Researcher: The target is a lipoprotein, with this sequence: MRSFTSTFLFLMFVCSTSYAQLSSDIIFESFKQGERTNCSSIAFIKAALNIYGLDNLFVTEKLDDSLYKITLKNNASFNLNIEELNKAKFSADFVFIKKNEESQKIRDYAVLSYAVMAKYKQIIDKQKTFDKALEDLEDGEVYTPTIYKYLGFEKGKQVEQLKRLSGSEFCGVVAWSSAHAVFVCQEFMDYYGNRKSIWSKYPGRFRIIKT

The starting design is a 70-residue minibinder: QGIEDIEDVIIVVEDFLFKIGKGSGKKLSEKQLKEFLKNPKLYAKFLKYVKKEYGEKNLKVLKELIKELQ

Modelled complex:
């Protein structure tokens, strides 16, 4: 049947858009900030997952049981070892909201993404140790408007006003105030793991642009 | 919309505390909120902040929610 080929191409295209749409509810229900002050990292990772989908923030190549090669979307490449990943897991302290297989995959990938952010931060900020880069993420000593650099992303689109709109253009958003940073999709924000209505309280905002 | 529940009050207190250099970067607990509310000088500054930044309607709602908490 000729429609099989057309259906396949259509499904592949729909699957790409489905990754962006599928993830908001699952992302909201996956994990929350624990005992760290790393809200900017959490908000950014969740927004990135919302745009790109699971396992798609960067390319990961397992070189052996203790070593990964990471290639970012800006083509920067570096190694990440298992010791660094284990340190990042402890530093992240990402706490489950729902403990099921889907949330576990999201939280585990978020921990990997956090480790990759710390490693790349160490490189581009010329920090002496991976531990110092992790400490900066853990303590919230990163500037939310430029946090996208630590995954090699392009600058996102500025969002001047969050309105109660149903359009997909209001997903994949990082919003922040002096106090906190949150992932936003449409009229909802991730307030410490609670899916809460957004209002003008969070004036800083950018939307991640898929490249 | 505006301030609708106690969690919104917590958000506004967190914002205020950061603006005055006393933010923690962690979610404010209900115990910590109650301790904040017991400081009359700080609370008065907070109410002025709420009036200025969120308006009279939200200030009124916030006061009602705080009264119900206590």
């Amino acid at each position: 049947m000729r429609s099989f080929t057309s259906t396949f191409l259509f499904l592949m295209f729909v699957c790409s858009t489905s990754y962006a749409q599928l993830s908001s509810d699952i992302i909201f229900e996956s994990f929350k900030q624990g005992e760290r002050t790393n809200c900017s990292s959490i908000a950014f990772i969740k927004a990135a997952l919302n745009i790109y989908g699971l396992d798609n923030l960067f390319v990961t190549e397992k070189l052996d049981d203790s070593l990964y090669k990471i290639t970012l979307k800006n083509n920067a490449s570096f190694n990440l070892n298992i010791e660094e990943l284990n340190k990042a897991k402890f530093s992240a302290d990402f706490v489950f909201i729902k403990k099921n297989e889907e949330s576990q995959k999201i939280r585990d990938y978020a921990v990997l993404s956090y480790a990759v952010m710390a490693k790349y931060k160490q490189i581009i900020d010329k920090q002496k140790t991976f531990d110092k880069a992790l400490e900066d993420l853990e303590d919230g000593e990163v500037y939310t408007p430029t946090i996208y650099k630590y995954l090699g992303f392009e600058k996102g689109k500025q969002v001047e006003q969050l309105k109660r709109l149903s359009g997909s253009e209001f997903c994949g958003v990082v919003a922040w105030s002096s106090a906190h940073a949150v992932f936003v999709c449409q009229e909802f924000m991730d307030y410490y793991g609670n899916r809460k209505s957004i209002w003008s309280k969070y004036p800083g905002r950018f939307r991640i642009i898929k490249t | 919309q505006g301030i609708e529940d106690i969690e919104d009050v917590i958000i506004v207190v967190e914002d205020f505390l950061f603006k005055i250099g006393k933010g923690s970067g962690k979610k404010l607990s209900e115990k910590q909120l109650k301790e904040f509310l017991k400081n009359p000088k700080l609370y008065a500054k907070f109410l002025k902040y709420v009036k200025k930044e969120y308006g009279e309607k939200n200030l009124k709602v916030l006061k009602e929610l705080i009264k119900e908490l206590q």

Where on the target does it sit?

Modeller: On a site made mostly of strands and loops. The binder's first helix lies across target S178, A179, Y191, K196 and W199, and the following loop reaches target Q33, E35, T37 and Y192. All structures and outcomes here are computed, with no experiment behind them.

Researcher: The first trial makes E7I/E14Q/K26R in the binder. How does it fare?

Modeller: It ranks far lower than the start, which remains the parent, the design being built on. In the first helix, E7 hydrogen-bonds to target N194 and E14 to target Y191, while loop residue K26 forms a salt bridge with target E35. The variant cannot be placed reliably, so its contacts are unknown and no single change can be blamed.

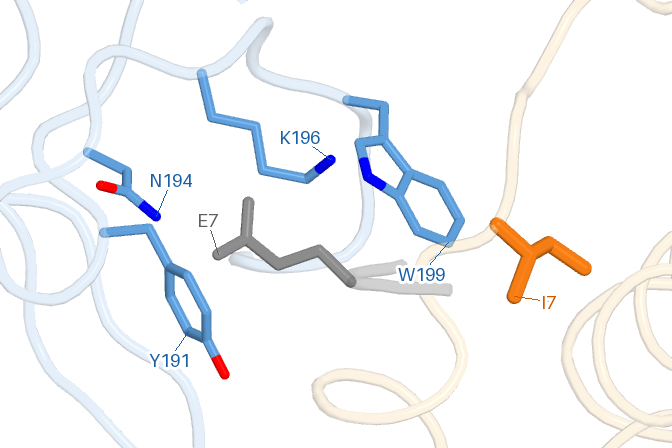
E7I is overlaid on the parent's pose, with the old side chain gray, the new one orange, and target Y191, N194, K196 and W199 blue. Only one of the repeated predictions is pictured each time, with dashes for its possible hydrogen bonds; the text counts only contacts that most of the models share.

Researcher: What about V12L/D15E, both in the first helix?

Modeller: The pair is predicted to bind better and is carried forward. Position 15 trades a hydrogen bond to target S178 for contact with target S177, perhaps through glutamate's longer reach. L12 loses valine's steady contact with target W199, while binder D8 gains a salt bridge to target K201. Either change could be responsible.

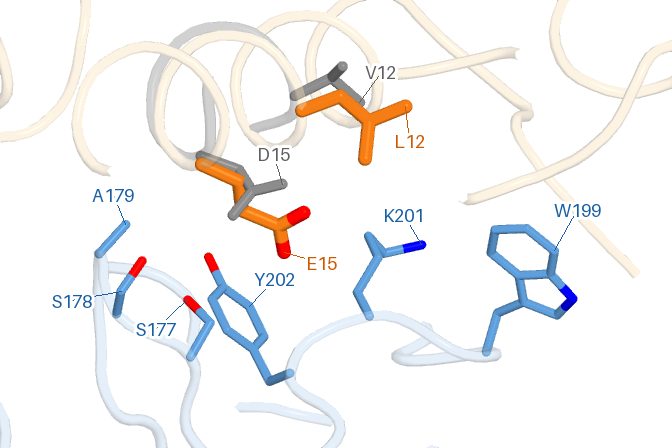
D15E and V12L are shown with target S177, S178, W199 and K201.

Researcher: And I11P/F18Y/Y54R?

Modeller: The calculation strongly disfavors it. In the parent, I11 nestles among target Y191, K196, K201 and Y202, F18 rests on target S178 and A179, and third-helix Y54 meets target W199. No dependable pose emerges for the variant. Proline could disrupt the first helix, though the other changes may contribute.

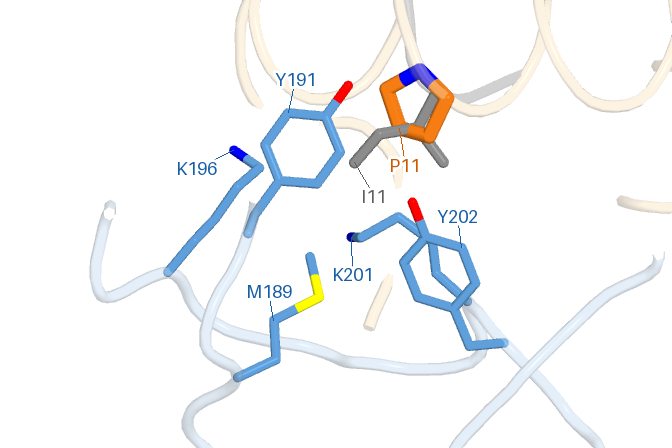
I11P is overlaid on the parent's pose beside target Y191, K196, K201 and Y202.

Researcher: What does G2F/E7I do?

Modeller: It ranks lower than the parent. I7 still lies against target Y191 and K196, but cannot make glutamate's hydrogen bond to N194 or salt bridge to K196, a plausible cost. F2, in the opening loop, finds no lasting contact.

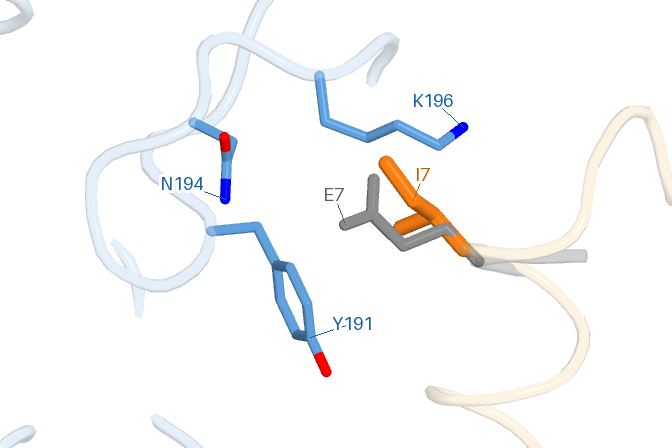
E7I is shown with target Y191, N194 and K196.

Researcher: How does E7D/I11Y/G25R compare?

Modeller: It is expected to reduce affinity. The shorter D7 keeps the bond to target N194 but loses the salt bridge to K196, and binder D8 loses its bridge to target K201. Yet Y11 adds hydrogen bonds, including to target S177, and R25 reaches target T37, C39 and S40. The lost charge pairs may outweigh these gains, but the contacts do not settle it.

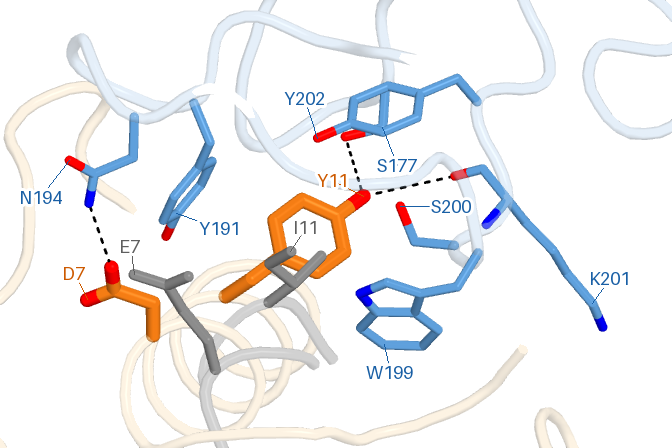
I11Y and E7D appear with target S177, Y191, N194, W199 and K201.

Researcher: What happens with E7L/E14K?

Modeller: Predicted binding is much worse, and no reliable placement is found. The changes remove the acids that engage target N194, K196 and Y191. A more positive helix may be a poor match for a surface bearing K196 and K201.

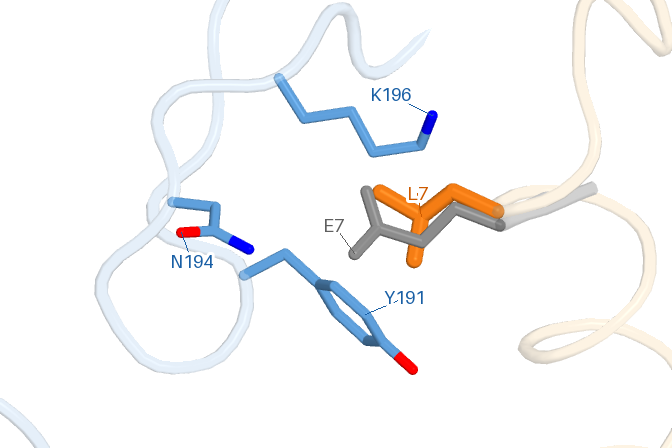
E7L is overlaid on the parent's pose near target Y191, N194 and K196.

Researcher: And F18M/N58F?

Modeller: That trial ranks far lower. M18 still touches target S178 and A179, and F58, in the fourth helix, still touches target W199. Binder D8 and I11 shift their contacts from target K201 toward W199. Flexible methionine may fit less snugly than a flat ring, but the contacts do not explain so large a drop.

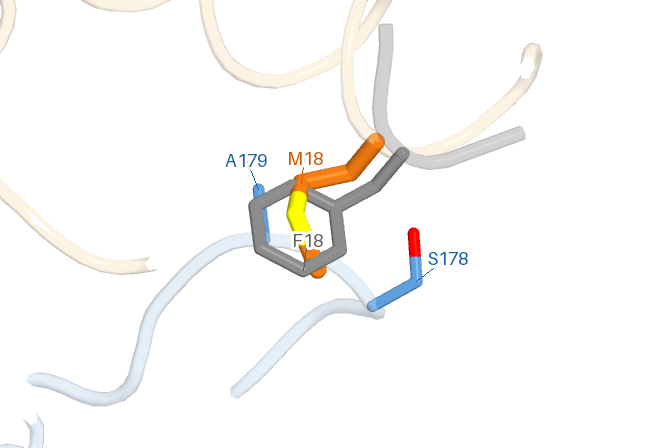
F18M is shown with target S178 and A179.

Researcher: What of E7R/I11L/F18L?

Modeller: It is heavily disfavored by the calculation, with no trustworthy pose. Arginine puts a positive charge where E7 pairs with target K196, so repulsion is plausible. The leucines also reshape the side chains facing target Y191 and A179, and these effects cannot be separated.

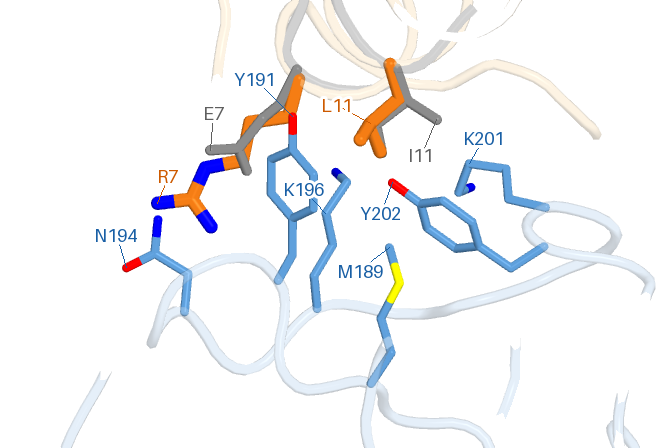
I11L and E7R are overlaid on the parent's pose with target Y191, N194, K196 and K201.

Researcher: How about G25R/K26R, in the loop after the first helix?

Modeller: This is expected to enhance affinity, and it becomes the parent. Where G25 only grazes the target, R25 lies against target T37 and hydrogen-bonds to the backbone of G140. R26 exchanges lysine's salt bridge with target E35 for a bond to that residue's backbone. Arginine's long reach and hydrogen-bond donors may suit the carbonyls of these target loops.

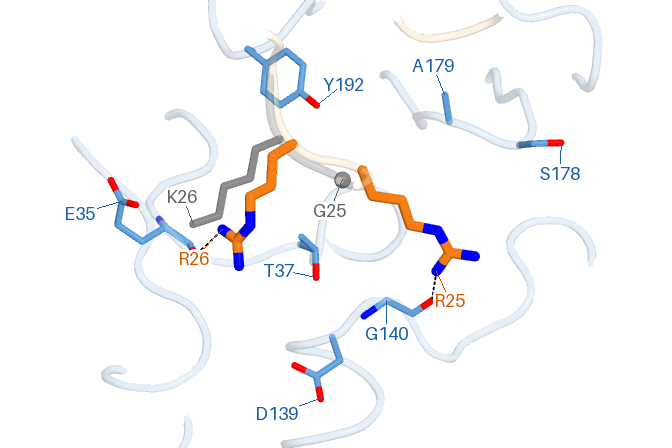
G25R and K26R appear with target E35, T37, G140 and Y192.

Researcher: What does I10Y/K27M give?

Modeller: It ranks lower than the new parent. Helix position 10 only brushes target Y191 either way, and loop residue M27 keeps lysine's contacts with target Y191 and Y192, including the backbone hydrogen bond. Around target W199, binder Q1 and N58 lose contacts while D8 and L12 gain them, leaving no clear cause.

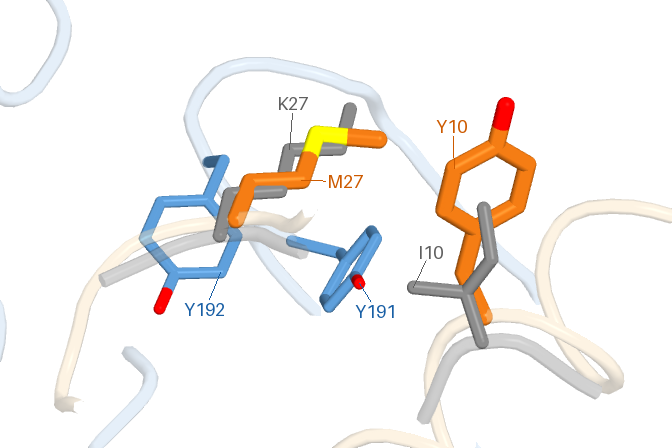
K27M and I10Y are shown with target Y191 and Y192.

Researcher: And E14Q/L47K?

Modeller: It is predicted to bind far worse. Q14 retains the hydrogen bond to target Y191 and adds one to Y192, while third-helix position 47 has no stable target contact before or after. The acid's charge may matter, or lysine may unsettle the binder's own fold, but the contacts establish neither.

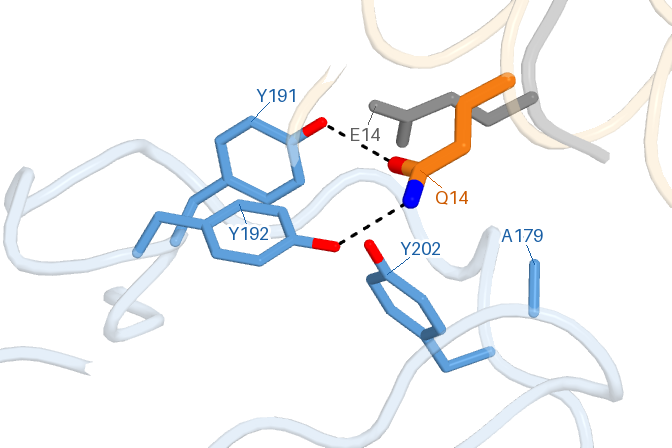
E14Q is shown with target A179, Y191, Y192 and Y202.

Researcher: Where does E7I/N58M land?

Modeller: Far lower in the ranking than the parent. I7 touches target N194 without glutamate's hydrogen bond, and M58 only skims target W199, where asparagine rests against it. Binder D8 also loses its salt bridge to target K201. This fits a preference for glutamate at position 7, without isolating it.

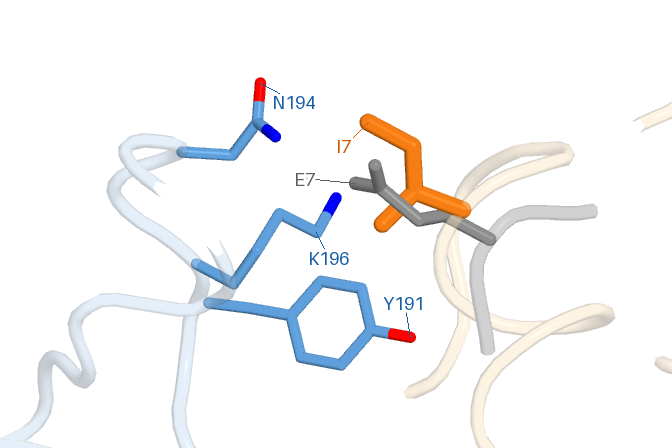
E7I appears beside target Y191, N194 and K196.

Researcher: What about G2F/I10Y/K27M?

Modeller: The calculation favors it, and all three changes are kept. Y10 and M27 contact the target much as their predecessors do, but F2 settles against target W199 and K201, where glycine offers almost nothing. Binder E4 also gains a salt bridge to target R164. Since I10Y/K27M alone ranks lower on the same parent, G2F makes the difference here. Its value seems to depend on context, as F2 finds no such contact in G2F/E7I.

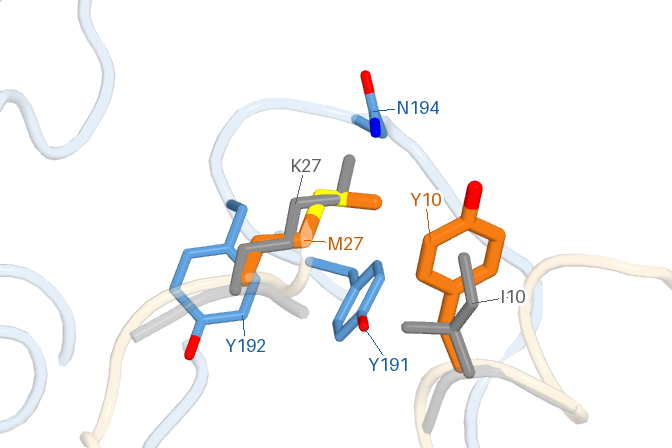
K27M and I10Y appear with target Y191, Y192 and N194.

Researcher: How does L12F/F18Y fare?

Modeller: Affinity is expected to fall. Position 12 touches target W199 before and after, and position 18 stays on target S178 and A179, while binder D8 loses contact with target W199. The extra bulk or the hydroxyl may fit poorly, though the contacts say little.

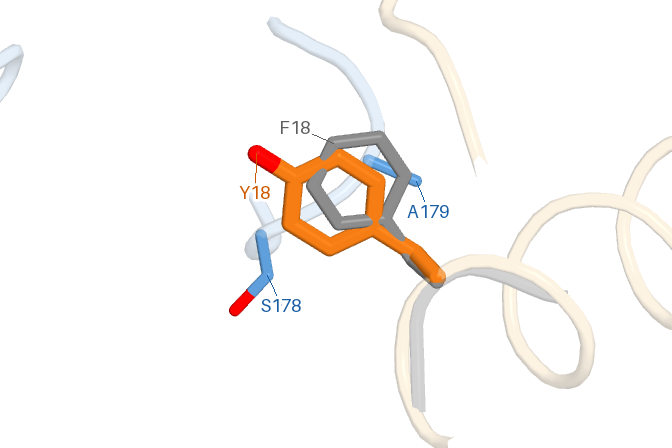
F18Y is shown with target S178 and A179.

Researcher: And Y10L/R25Y?

Modeller: It ranks much lower. Position 10 remains at the fringe of target Y191. Y25 keeps the backbone bond to target Q33 and lies against T37 and A179, but loses arginine's hydrogen bonds to the target backbone at G140 and S178. That loss seems the likelier cause.

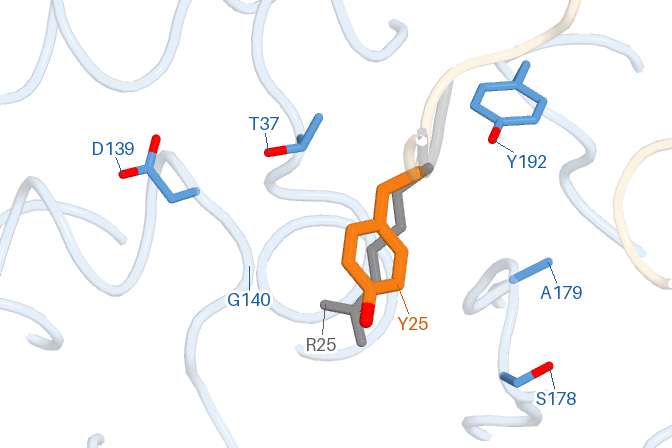
R25Y is shown with target T37, G140, S178 and A179.

Researcher: What does R26L/Y54M do?

Modeller: It is predicted to bind better, and both changes are kept. L26 gives up the backbone bond to target E35 and rests against E35 and T37, suggesting that a positive charge is dispensable here. M54 touches target W199 as well as K201, tyrosine's partner. Binder Q1 gains hydrogen bonds to target S200, while F2 loses its hold on target W199 and K201. The credit cannot be divided between the changes.

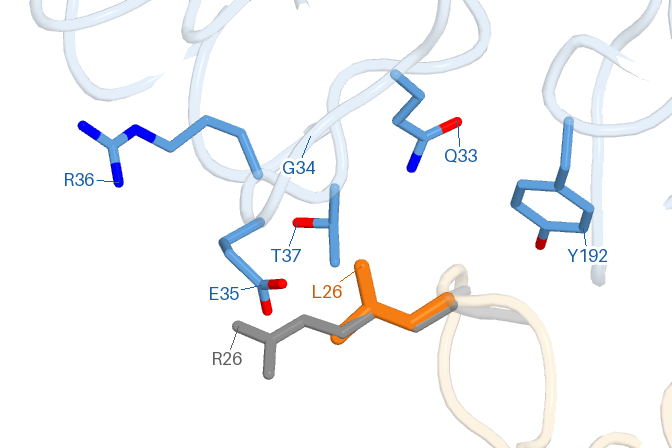
R26L is shown with target Q33, E35, T37 and Y192.

Researcher: Which design is best overall?

Modeller: That last one, which ranks far higher than the start and has a confidently predicted interface. It carries G2F/I10Y/V12L/D15E/G25R/K26L/K27M/Y54M: QFIEDIEDVYILVEEFLFKIGKGSRLMLSEKQLKEFLKNPKLYAKFLKYVKKEMGEKNLKVLKELIKELQ

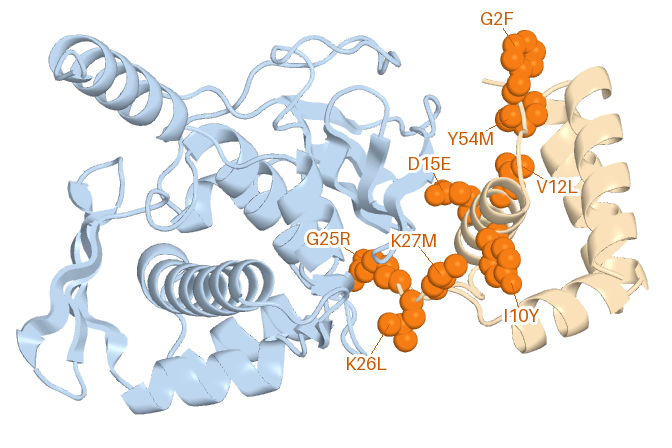
The whole final complex shows the target pale blue, the binder pale orange, and side chains differing from the start as orange spheres.

Researcher: So what does this target want from a binder?

Modeller: The predictions favor a first helix that combines acids with nonpolar side chains. Binder E7, E14 and E15 hydrogen-bond to target N194, Y191 and S177 respectively, and binder D8 and nearby D5 pair with target K196. Binder I11 and L12 cover the target's Y191 and W199 patch, helped by binder M54, while F18 covers target S178 and A179.

In the binder's loop, they favor arginine at 25, which can bond to the target backbone, and accept nonpolar leucine at 26 and methionine at 27.

They disfavor every variant that replaces binder E7, I11, E14 or F18, even conservatively, although those changes always come with others. The predictions therefore argue against removing those acids, reshaping those nonpolar side chains, putting proline in the helix, or assuming that added contacts alone make a better design.